# Designing a nanobody against a Rhizobium/Agrobacterium transcriptional regulator

The target, a transcriptional regulator sequence from the Rhizobium/Agrobacterium group: MEADKQTVLLAEDDALVQMTLEEIMGDAGFNFVMVVTGQQAVDALEREPERFCALVTDIRMPGKLTGWDAAHRARELKPSLPVIYMTGDSAQEWRAHGVPDSVLLQKPFVPAQLVTALATLLNEAQTHMIHDPT

The starting binder, a 117-residue nanobody: QVQLQESGGGLVQAGGSLRLSCKASGILSDRMMVTWYRQAPGKERELVALIISGRFIDTVDSVKGRFTISRDNVQNTVYLEMNNLKPEDTAVYYCNAFDVGTFRRYWGQGTQVTVSS

Folding the sequences together gives this model.
Amino acid sequence: MEADKQTVLLAEDDALVQMTLEEIMGDAGFNFVMVVTGQQAVDALEREPERFCALVTDIRMPGKLTGWDAAHRARELKPSLPVIYMTGDSAQEWRAHGVPDSVLLQKPFVPAQLVTALATLLNEAQTHMIHDPT
Amino acid sequence: QVQLQESGGGLVQAGGSLRLSCKASGILSDRMMVTWYRQAPGKERELVALIISGRFIDTVDSVKGRFTISRDNVQNTVYLEMNNLKPEDTAVYYCNAFDVGTFRRYWGQGTQVTVSS
């Protein structure tokens, strides 16, 4: 079984949002690691490229690297890695800068939006969508 | 190991109702996402509704207000209540269970829903 490769990387710098995300992810049953900058996200992805099954990232975080940068690096390492962006801004930047087949969640979002988007992306990334034997 | 069996499909007139059941033979943990998909002839399989832990529910816009997903943990069963059915709802409906912690997946064999005009 591959439980040790089912860790979601969360990148969020705001402590209140971090606490909310940790509660959401824990309640839904996800395994996760939290980082607080784009550089930390890139470092984690590069250090353990096989560890992470998805990236959920805020766009604007302290330091030089943004969530755009983290996601682009993630896709260089794992081209089909599920990516969810979180933003307080407009969707226009996401259409311009987001990696293909990513999802955008505009803040504030309800817990169900994150959980269902993430679980659906993970389920569909791992299976064919036609007849699957039981 | 979880095995899924769908039931409750059939032929119904437009405007009618059906309730689909997805009964699991093994443990259906709270963190498992249970999803109803449907596939019409010649089309790709599409998500209809999902539920995680009884708390996180989503339905696709085209069935919102008509379909309701629910979970009975005592009977280890997930239901899809389909009301005001339309001919475009005609499809094979599949149940999928996905454990968000282990990524194990289980599929049922599907149940046919046919809505006549």

The site centred on a helical stretch of the target, running from the largely nonpolar Pro111, Ala112, Val115 and Ala119 through Leu122 to the polar Asn123, Glu124 and Gln126. Beside it lay a helix end and loop, Gly26 to Asn31, and the loop residues Gln6 and Cys53. The nanobody met this surface with its three binding loops (CDR1, CDR2 and CDR3) and part of its framework.

All structures and binding effects here were computed, not measured. Each variant was built on the best design so far, called the template, and compared with it. Numbering is sequential along each chain and follows no antibody scheme.

1. The Phe56 to Ile variant was predicted to bind far less avidly than the template. In CDR2, the phenylalanine ring had rested against the target's Ala28, Pro111, Ala112 and Val115. With isoleucine, the binder could not be placed reliably. Both side chains are hydrophobic, so this patch may have needed the breadth of a flat ring.

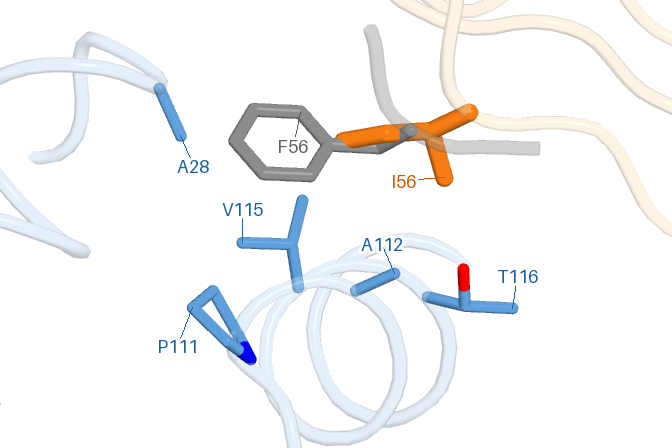
Phe56 to Ile, with the old side chain in gray, the new one in orange and target residues Ala28, Pro111, Ala112, Val115 and Thr116 in blue. In every panel, a dashed line is a polar contact in that particular model; the discussion ignores those that don't recur across predictions.

2. After Phe56 to His, the binder was expected to hold on much more loosely. No dependable bound arrangement emerged. Histidine kept a flat ring in CDR2, but a smaller and more polar one, probably a poor partner for the target's alanine, proline and valine side chains.

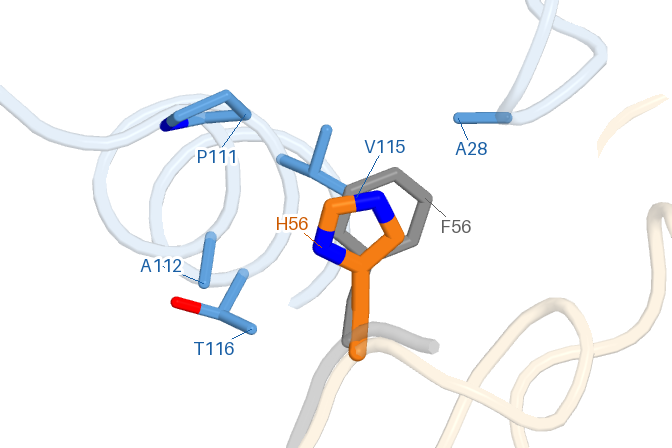
Phe56 to His, overlaid on the template's pose, near target Ala28, Pro111, Ala112 and Val115.

3. Following Phe103 to Ser, predicted affinity fell sharply. This CDR3 phenylalanine had lain against the target's Gln6, Cys53 and Leu122, and without it the binder's position became uncertain. A small, polar serine presumably could not cover the same surface.

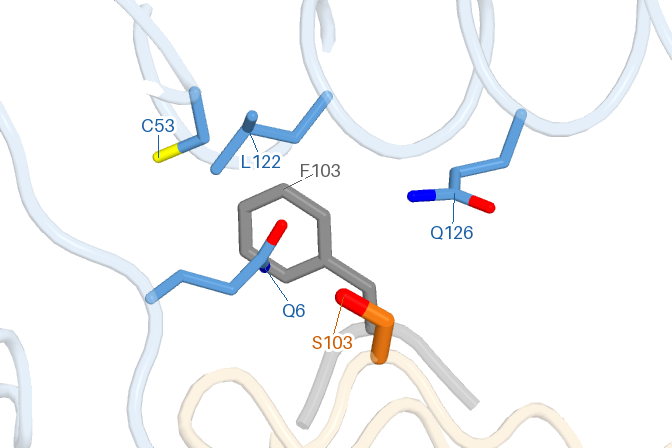
Phe103 to Ser beside target Gln6, Cys53, Leu122 and Gln126.

4. With Arg105 to Ile, the modelled complex was less stable. The CDR3 arginine had hydrogen-bonded to the backbone and side chain of target Asn123 and leaned on Gln126. Isoleucine touched target Gln126, Thr127 and Ile130, but its side chain cannot form hydrogen bonds, and binder Tyr37 also lost its bond to target Glu124. The new packing apparently did not repay those losses.

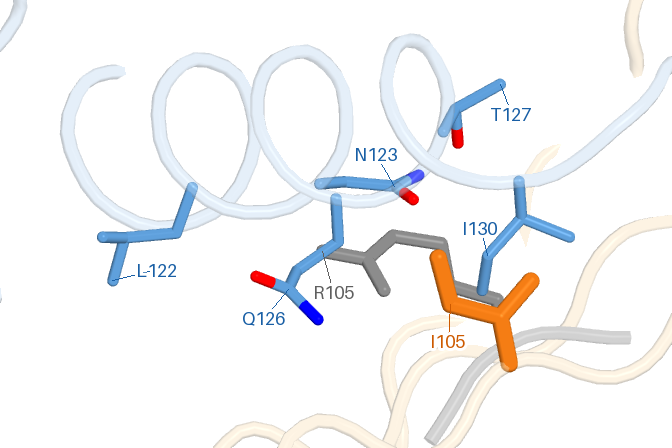
Arg105 to Ile among target Asn123, Gln126, Thr127 and Ile130.

5. The Phe56 to Tyr variant was predicted to bind more avidly, and it became the template. Tyrosine stayed against the target's Pro111, Ala112 and Val115, though no longer against Ala28. Set beside isoleucine and histidine, it suggested that this patch preferred a six-membered aromatic ring. The contacts did not reveal why the added hydroxyl helped.

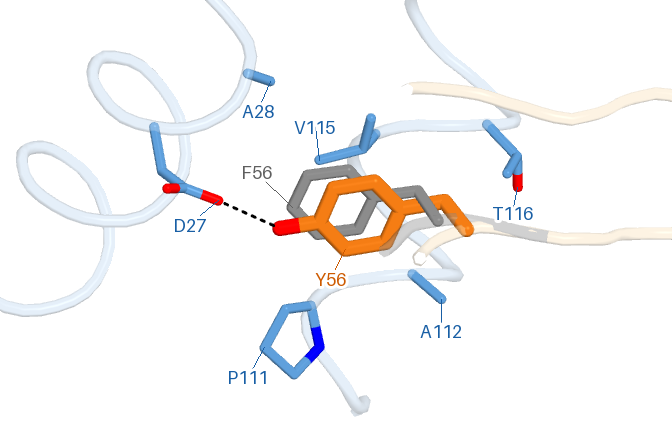
Phe56 to Tyr with target Asp27, Ala28, Pro111, Ala112 and Val115.

6. After Thr102 to Glu, the computed binding was looser. The CDR3 threonine had only grazed target Gln6, and glutamate found no lasting partner, while binder Arg31 gained contact with target Ala28. These small changes did not explain the decline, although the new charge or altered loop preferences could have contributed.

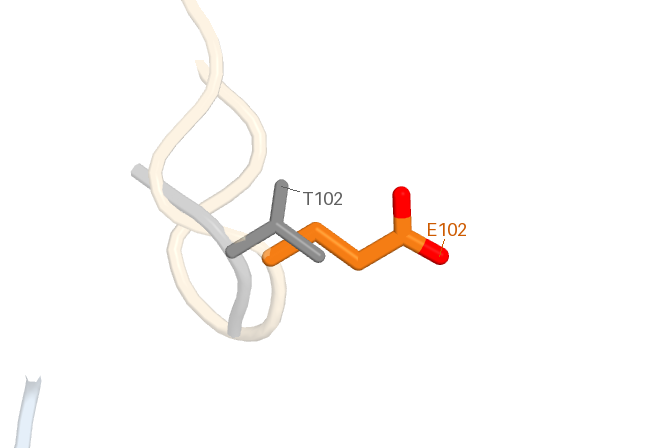
Thr102 to Glu, with no target residue near enough to be drawn.

7. Following Arg31 to Gln together with Phe98 to Arg, predicted affinity dropped steeply. Arg31 in CDR1 had touched target Gly29, and Phe98 in CDR3 had covered target Leu122 and Asn123. The variant had no trustworthy pose. Putting a charge against a leucine was a plausible cost, but the effects of the substitutions could not be separated.

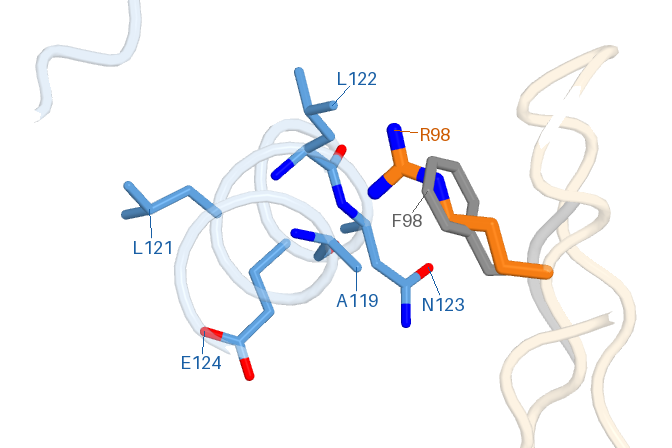
Phe98 to Arg, overlaid on the template's pose, near target Ala119, Leu122 and Asn123.

8. With Phe103 to Leu, the complex was predicted to be more stable, and Leu103 joined Tyr56 in the template. Leucine kept the contacts with target Gln6 and Cys53 but gave up Leu122, and binder Arg105 lost its bond to the side chain of target Asn123. Given the serine result, the position seemed to need hydrophobic bulk without requiring a ring. The contacts left leucine's advantage unexplained.

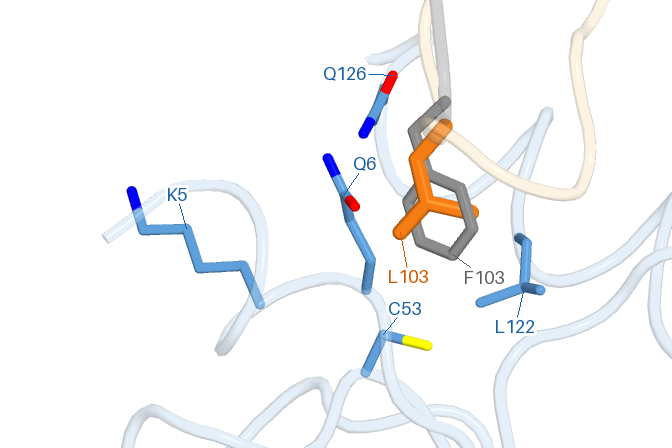
Phe103 to Leu beside target Gln6, Cys53 and Leu122.

9. The variant combining Asn96 to Thr and Arg105 to Thr was expected to bind far less avidly. Both original CDR3 residues had hydrogen-bonded to target Asn123, the arginine to its backbone. Thr96 made no steady contact, and Thr105 merely rested against Asn123. The binder shifted, and its Met33 and Tyr37 lost their hold on that same asparagine. Dismantling this network probably did the damage, though neither substitution was tested alone.

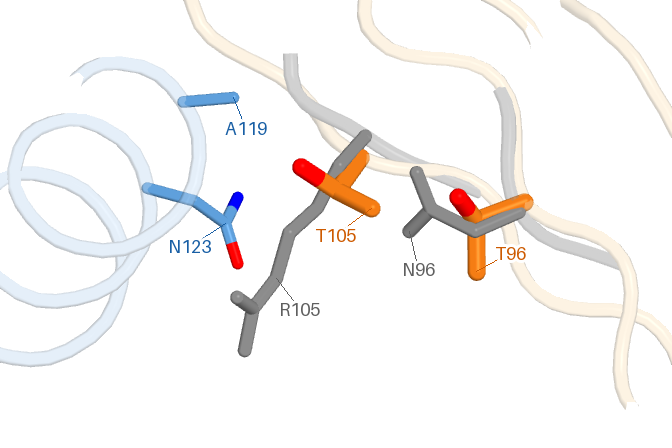
Asn96 to Thr and Arg105 to Thr near target Ala119 and Asn123, with the old binder laid onto the new pose.

10. After Gly101 to Pro, the binder was predicted to bind much more loosely. The backbone of this CDR3 glycine had hydrogen-bonded to target Asn31, whereas proline lay against target Lys5. The pose moved, breaking the bond from binder Tyr37 to target Glu124 and drawing binder Tyr56 off target Ala112. Proline restricts the backbone, and with these neighbouring residues the loop apparently accommodated it poorly.

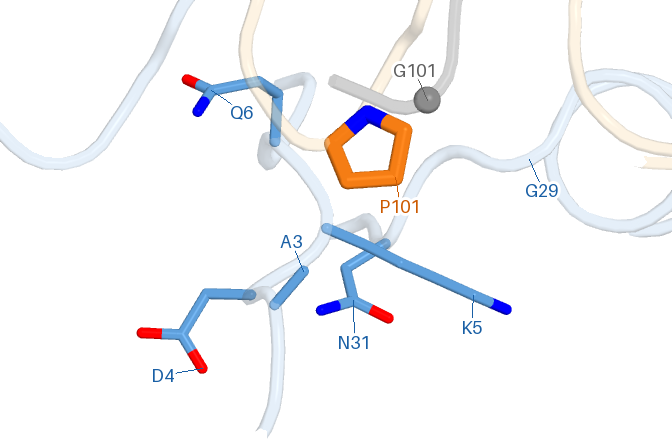
Gly101 to Pro with target Lys5, Gln6, Gly29 and Asn31.

11. Following Thr35 to Asp plus Arg105 to Phe, computed affinity decreased greatly. Thr35 in CDR1 had just brushed target Asn123, while Arg105 had bonded to that residue's backbone. No reliable complex emerged. Phenylalanine could not replace the arginine's hydrogen bond, and aspartate may have brought an unpaired charge into the interface; either could have been responsible.

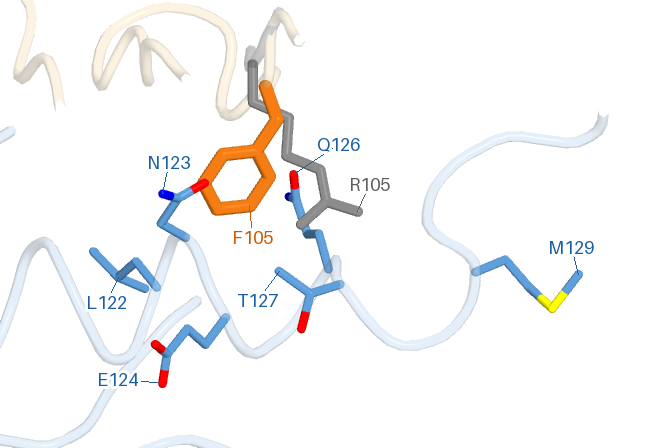
Arg105 to Phe, overlaid on the template's pose, near target Leu122, Asn123 and Gln126.

12. With Arg31 to Ile and Gly101 to Asp, the modelled complex was far less stable. The original residues had met the same target loop, Arg31 at Gly29 and Gly101 through its backbone bond to Asn31. The variant could not be positioned with confidence. It removed a positive charge and added a negative one near the target's acidic Asp27, which may have mattered, but the cause remained unresolved.

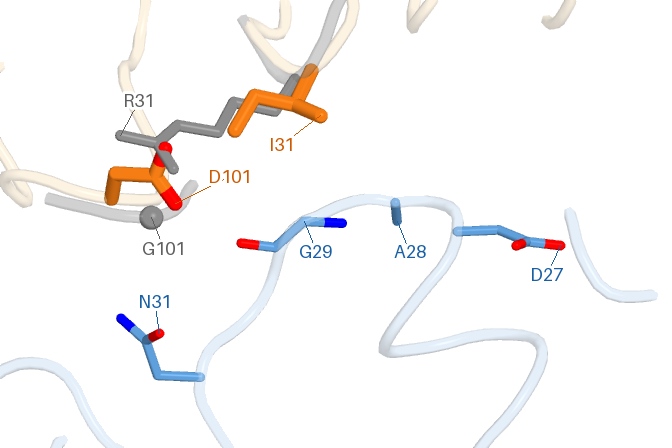
Arg31 to Ile and Gly101 to Asp, overlaid on the template's pose, with target Asp27, Ala28, Gly29 and Asn31.

13. The Ile52 to Tyr variant was predicted to bind less avidly. In CDR2, isoleucine had skimmed the target's Val115, Thr116 and Ala119, and the larger tyrosine made fuller contact with Val115 and Thr116. Elsewhere, however, binder Tyr37 and Gly101 lost their bonds to target Asn123 and Asn31, and binder Val100 left target Gly29. Extra bulk in one place seemed to unseat other parts of the interface.

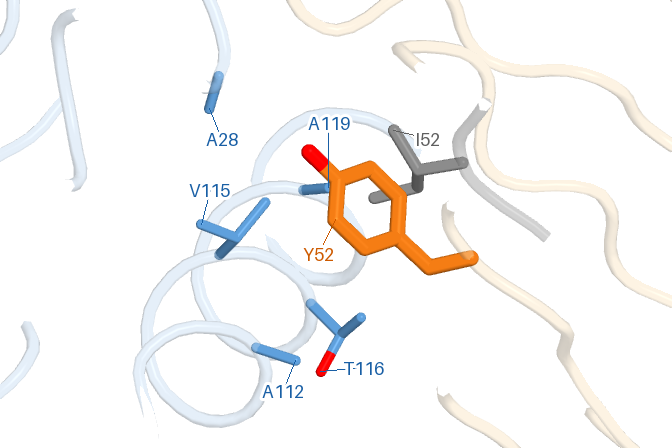
Ile52 to Tyr facing target Val115, Thr116 and Ala119.

14. After Asn96 to Leu, binding was expected to be much looser. Leucine resembles asparagine in size but lacks its amide, and the hydrogen bond to target Asn123 dwindled to a glancing contact. Binder Arg105 and Tyr37 also lost bonds to the target's Asn123 backbone and Glu124, respectively. Added packing by binder Tyr56, Asp58 and Leu103 did not compensate, suggesting that Asn96 helped organize the surrounding polar network.

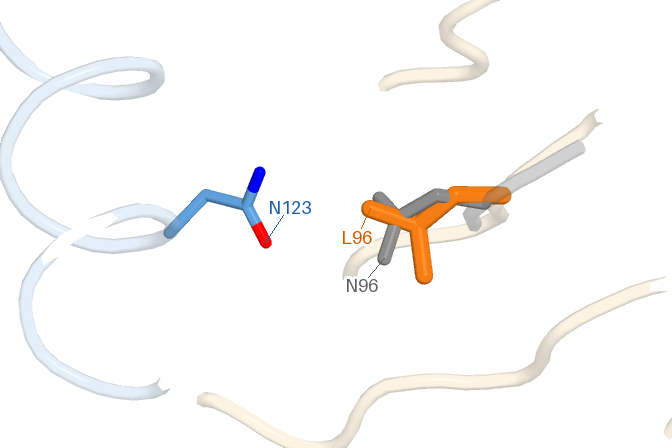
Asn96 to Leu next to target Asn123.

15. Following Gly101 to Asn, predicted affinity decreased. In place of glycine's bond to target Asn31, asparagine touched target Lys5 and hydrogen-bonded to the backbones of Gln6 and Gly29. Binder Tyr56 also gained a bond to target Asp27. These gains made the result hard to explain, though the original link to Asn31 may have been worth more than its replacements.

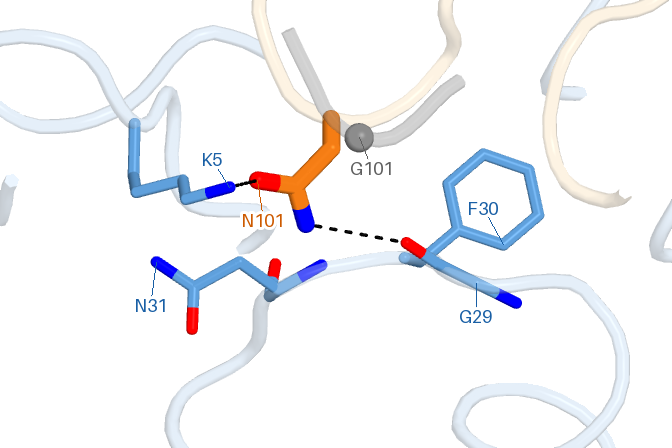
Gly101 to Asn with target Lys5, Gly29, Phe30 and Asn31.

16. With Val100 to Ile and Gly101 to Pro, the modelled complex was more stable, and both substitutions entered the template. Ile100 kept valine's contacts with target Gly29 and Phe30 and also reached Ala119. Pro101 now sat on target Gly29 and preserved the backbone bond to Asn31. Binder Arg31 gained bonds to the backbones of target Gly26 and Asp27, although binder Tyr56 left target Pro111. Proline alone had fared badly on the same template, so the larger neighbour may have seated the loop in a way that suited it. Ile100 was not tested by itself.

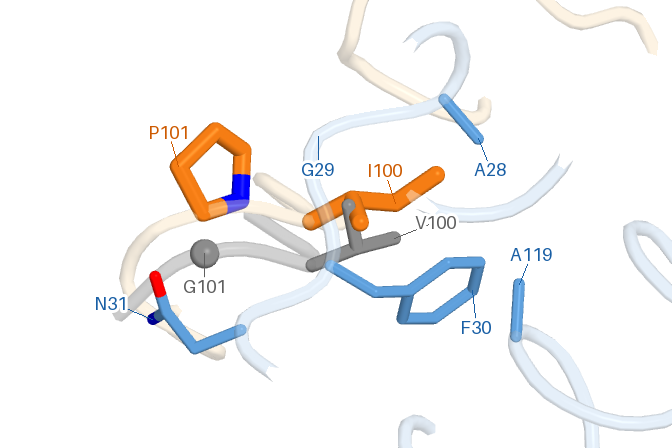
Val100 to Ile and Gly101 to Pro beside target Gly29, Phe30, Asn31 and Ala119.

17. The variant pairing Met33 to Ile with Arg105 to Ser was predicted to bind far less avidly. Met33 in CDR1 had spanned target Ala119 and Asn123, but isoleucine reached only Ala119. Serine hydrogen-bonded to target Asn123 without reproducing arginine's bonds to the Leu122 and Asn123 backbones or its contact with Gln126. The binder moved, and its Arg31 lost the newly acquired bonds. Shorter reach at either position could have been the cause.

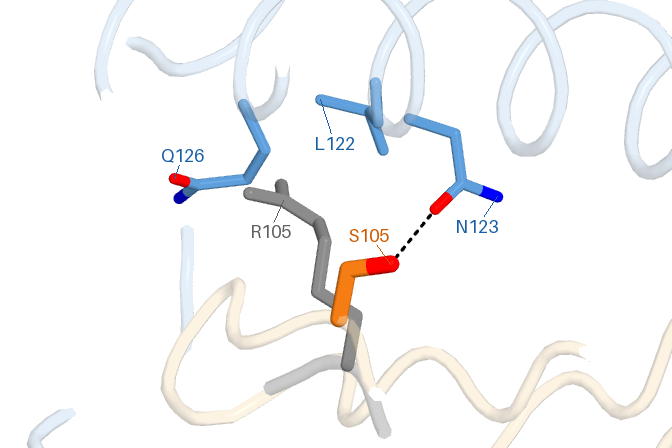
Arg105 to Ser near target Leu122, Asn123 and Gln126.

18. After Phe98 to Thr, the computed binding was much looser. The CDR3 ring had covered target Ala119, Leu122 and Asn123, whereas threonine held no steady contact. In the shifted pose, binder Arg55 formed a salt bridge with target Asp27, but binder Arg31 lost its grip on target Gly26, Asp27 and Ala28. The large ring probably anchored the binder on the helix.

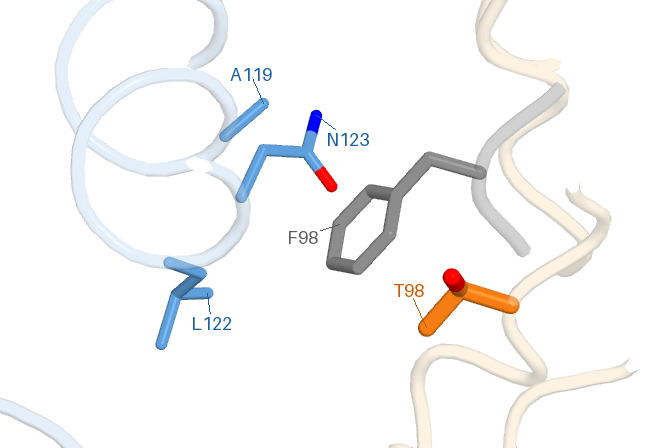
Phe98 to Thr facing target Ala119, Leu122 and Asn123.

The best design overall was variant 16: QVQLQESGGGLVQAGGSLRLSCKASGILSDRMMVTWYRQAPGKERELVALIISGRYIDTVDSVKGRFTISRDNVQNTVYLEMNNLKPEDTAVYYCNAFDIPTLRRYWGQGTQVTVSS

It carried Phe56 to Tyr, Val100 to Ile, Gly101 to Pro and Phe103 to Leu. Its interface was modelled with confidence, and it was predicted to bind far better than the starting nanobody.

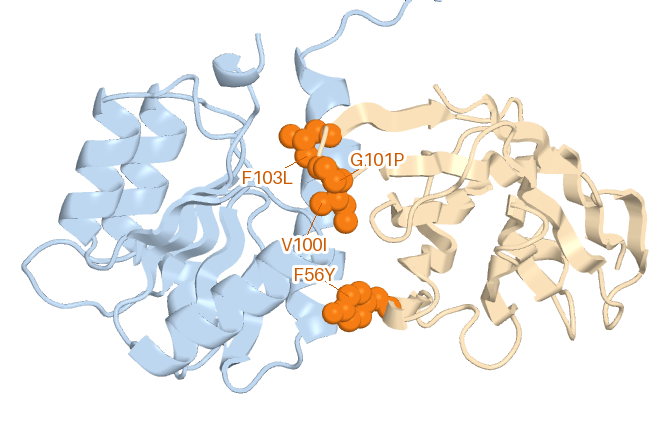
The final complex, with the target in pale blue, the binder in pale orange and the side chains that differ from the start as orange spheres.

So what did this target want from a binder? The predictions favored a polar network around target Asn123, with an amide at binder position 96, a long arginine at 105 reaching the target backbone, and framework Tyr37 bonding to Asn123 and Glu124. Next to it they favored a large hydrophobic ring at 98, lying across target Ala119 and Leu122. Binder Met33 shared that helical surface, though neither it nor Tyr37 was tested individually.

Further out, the predictions favored a six-membered aromatic ring at binder position 56, preferably tyrosine, and a hydrophobic residue at 103, preferably leucine. Against the target's Gly29 to Asn31 loop, they favored Ile100 and Pro101 together, with the backbone bond to Asn31 intact.

In the binder, they argued against small polar residues at 98 or 103, nonpolar replacements at 96 or 105, isoleucine or histidine at 56, tyrosine at 52 and glutamate at 102. Proline and asparagine at 101 were also disfavored while valine remained at 100. Across the series, new contacts seldom improved predicted binding when they came at the expense of the hydrogen bonds around target Asn123 and Asn31.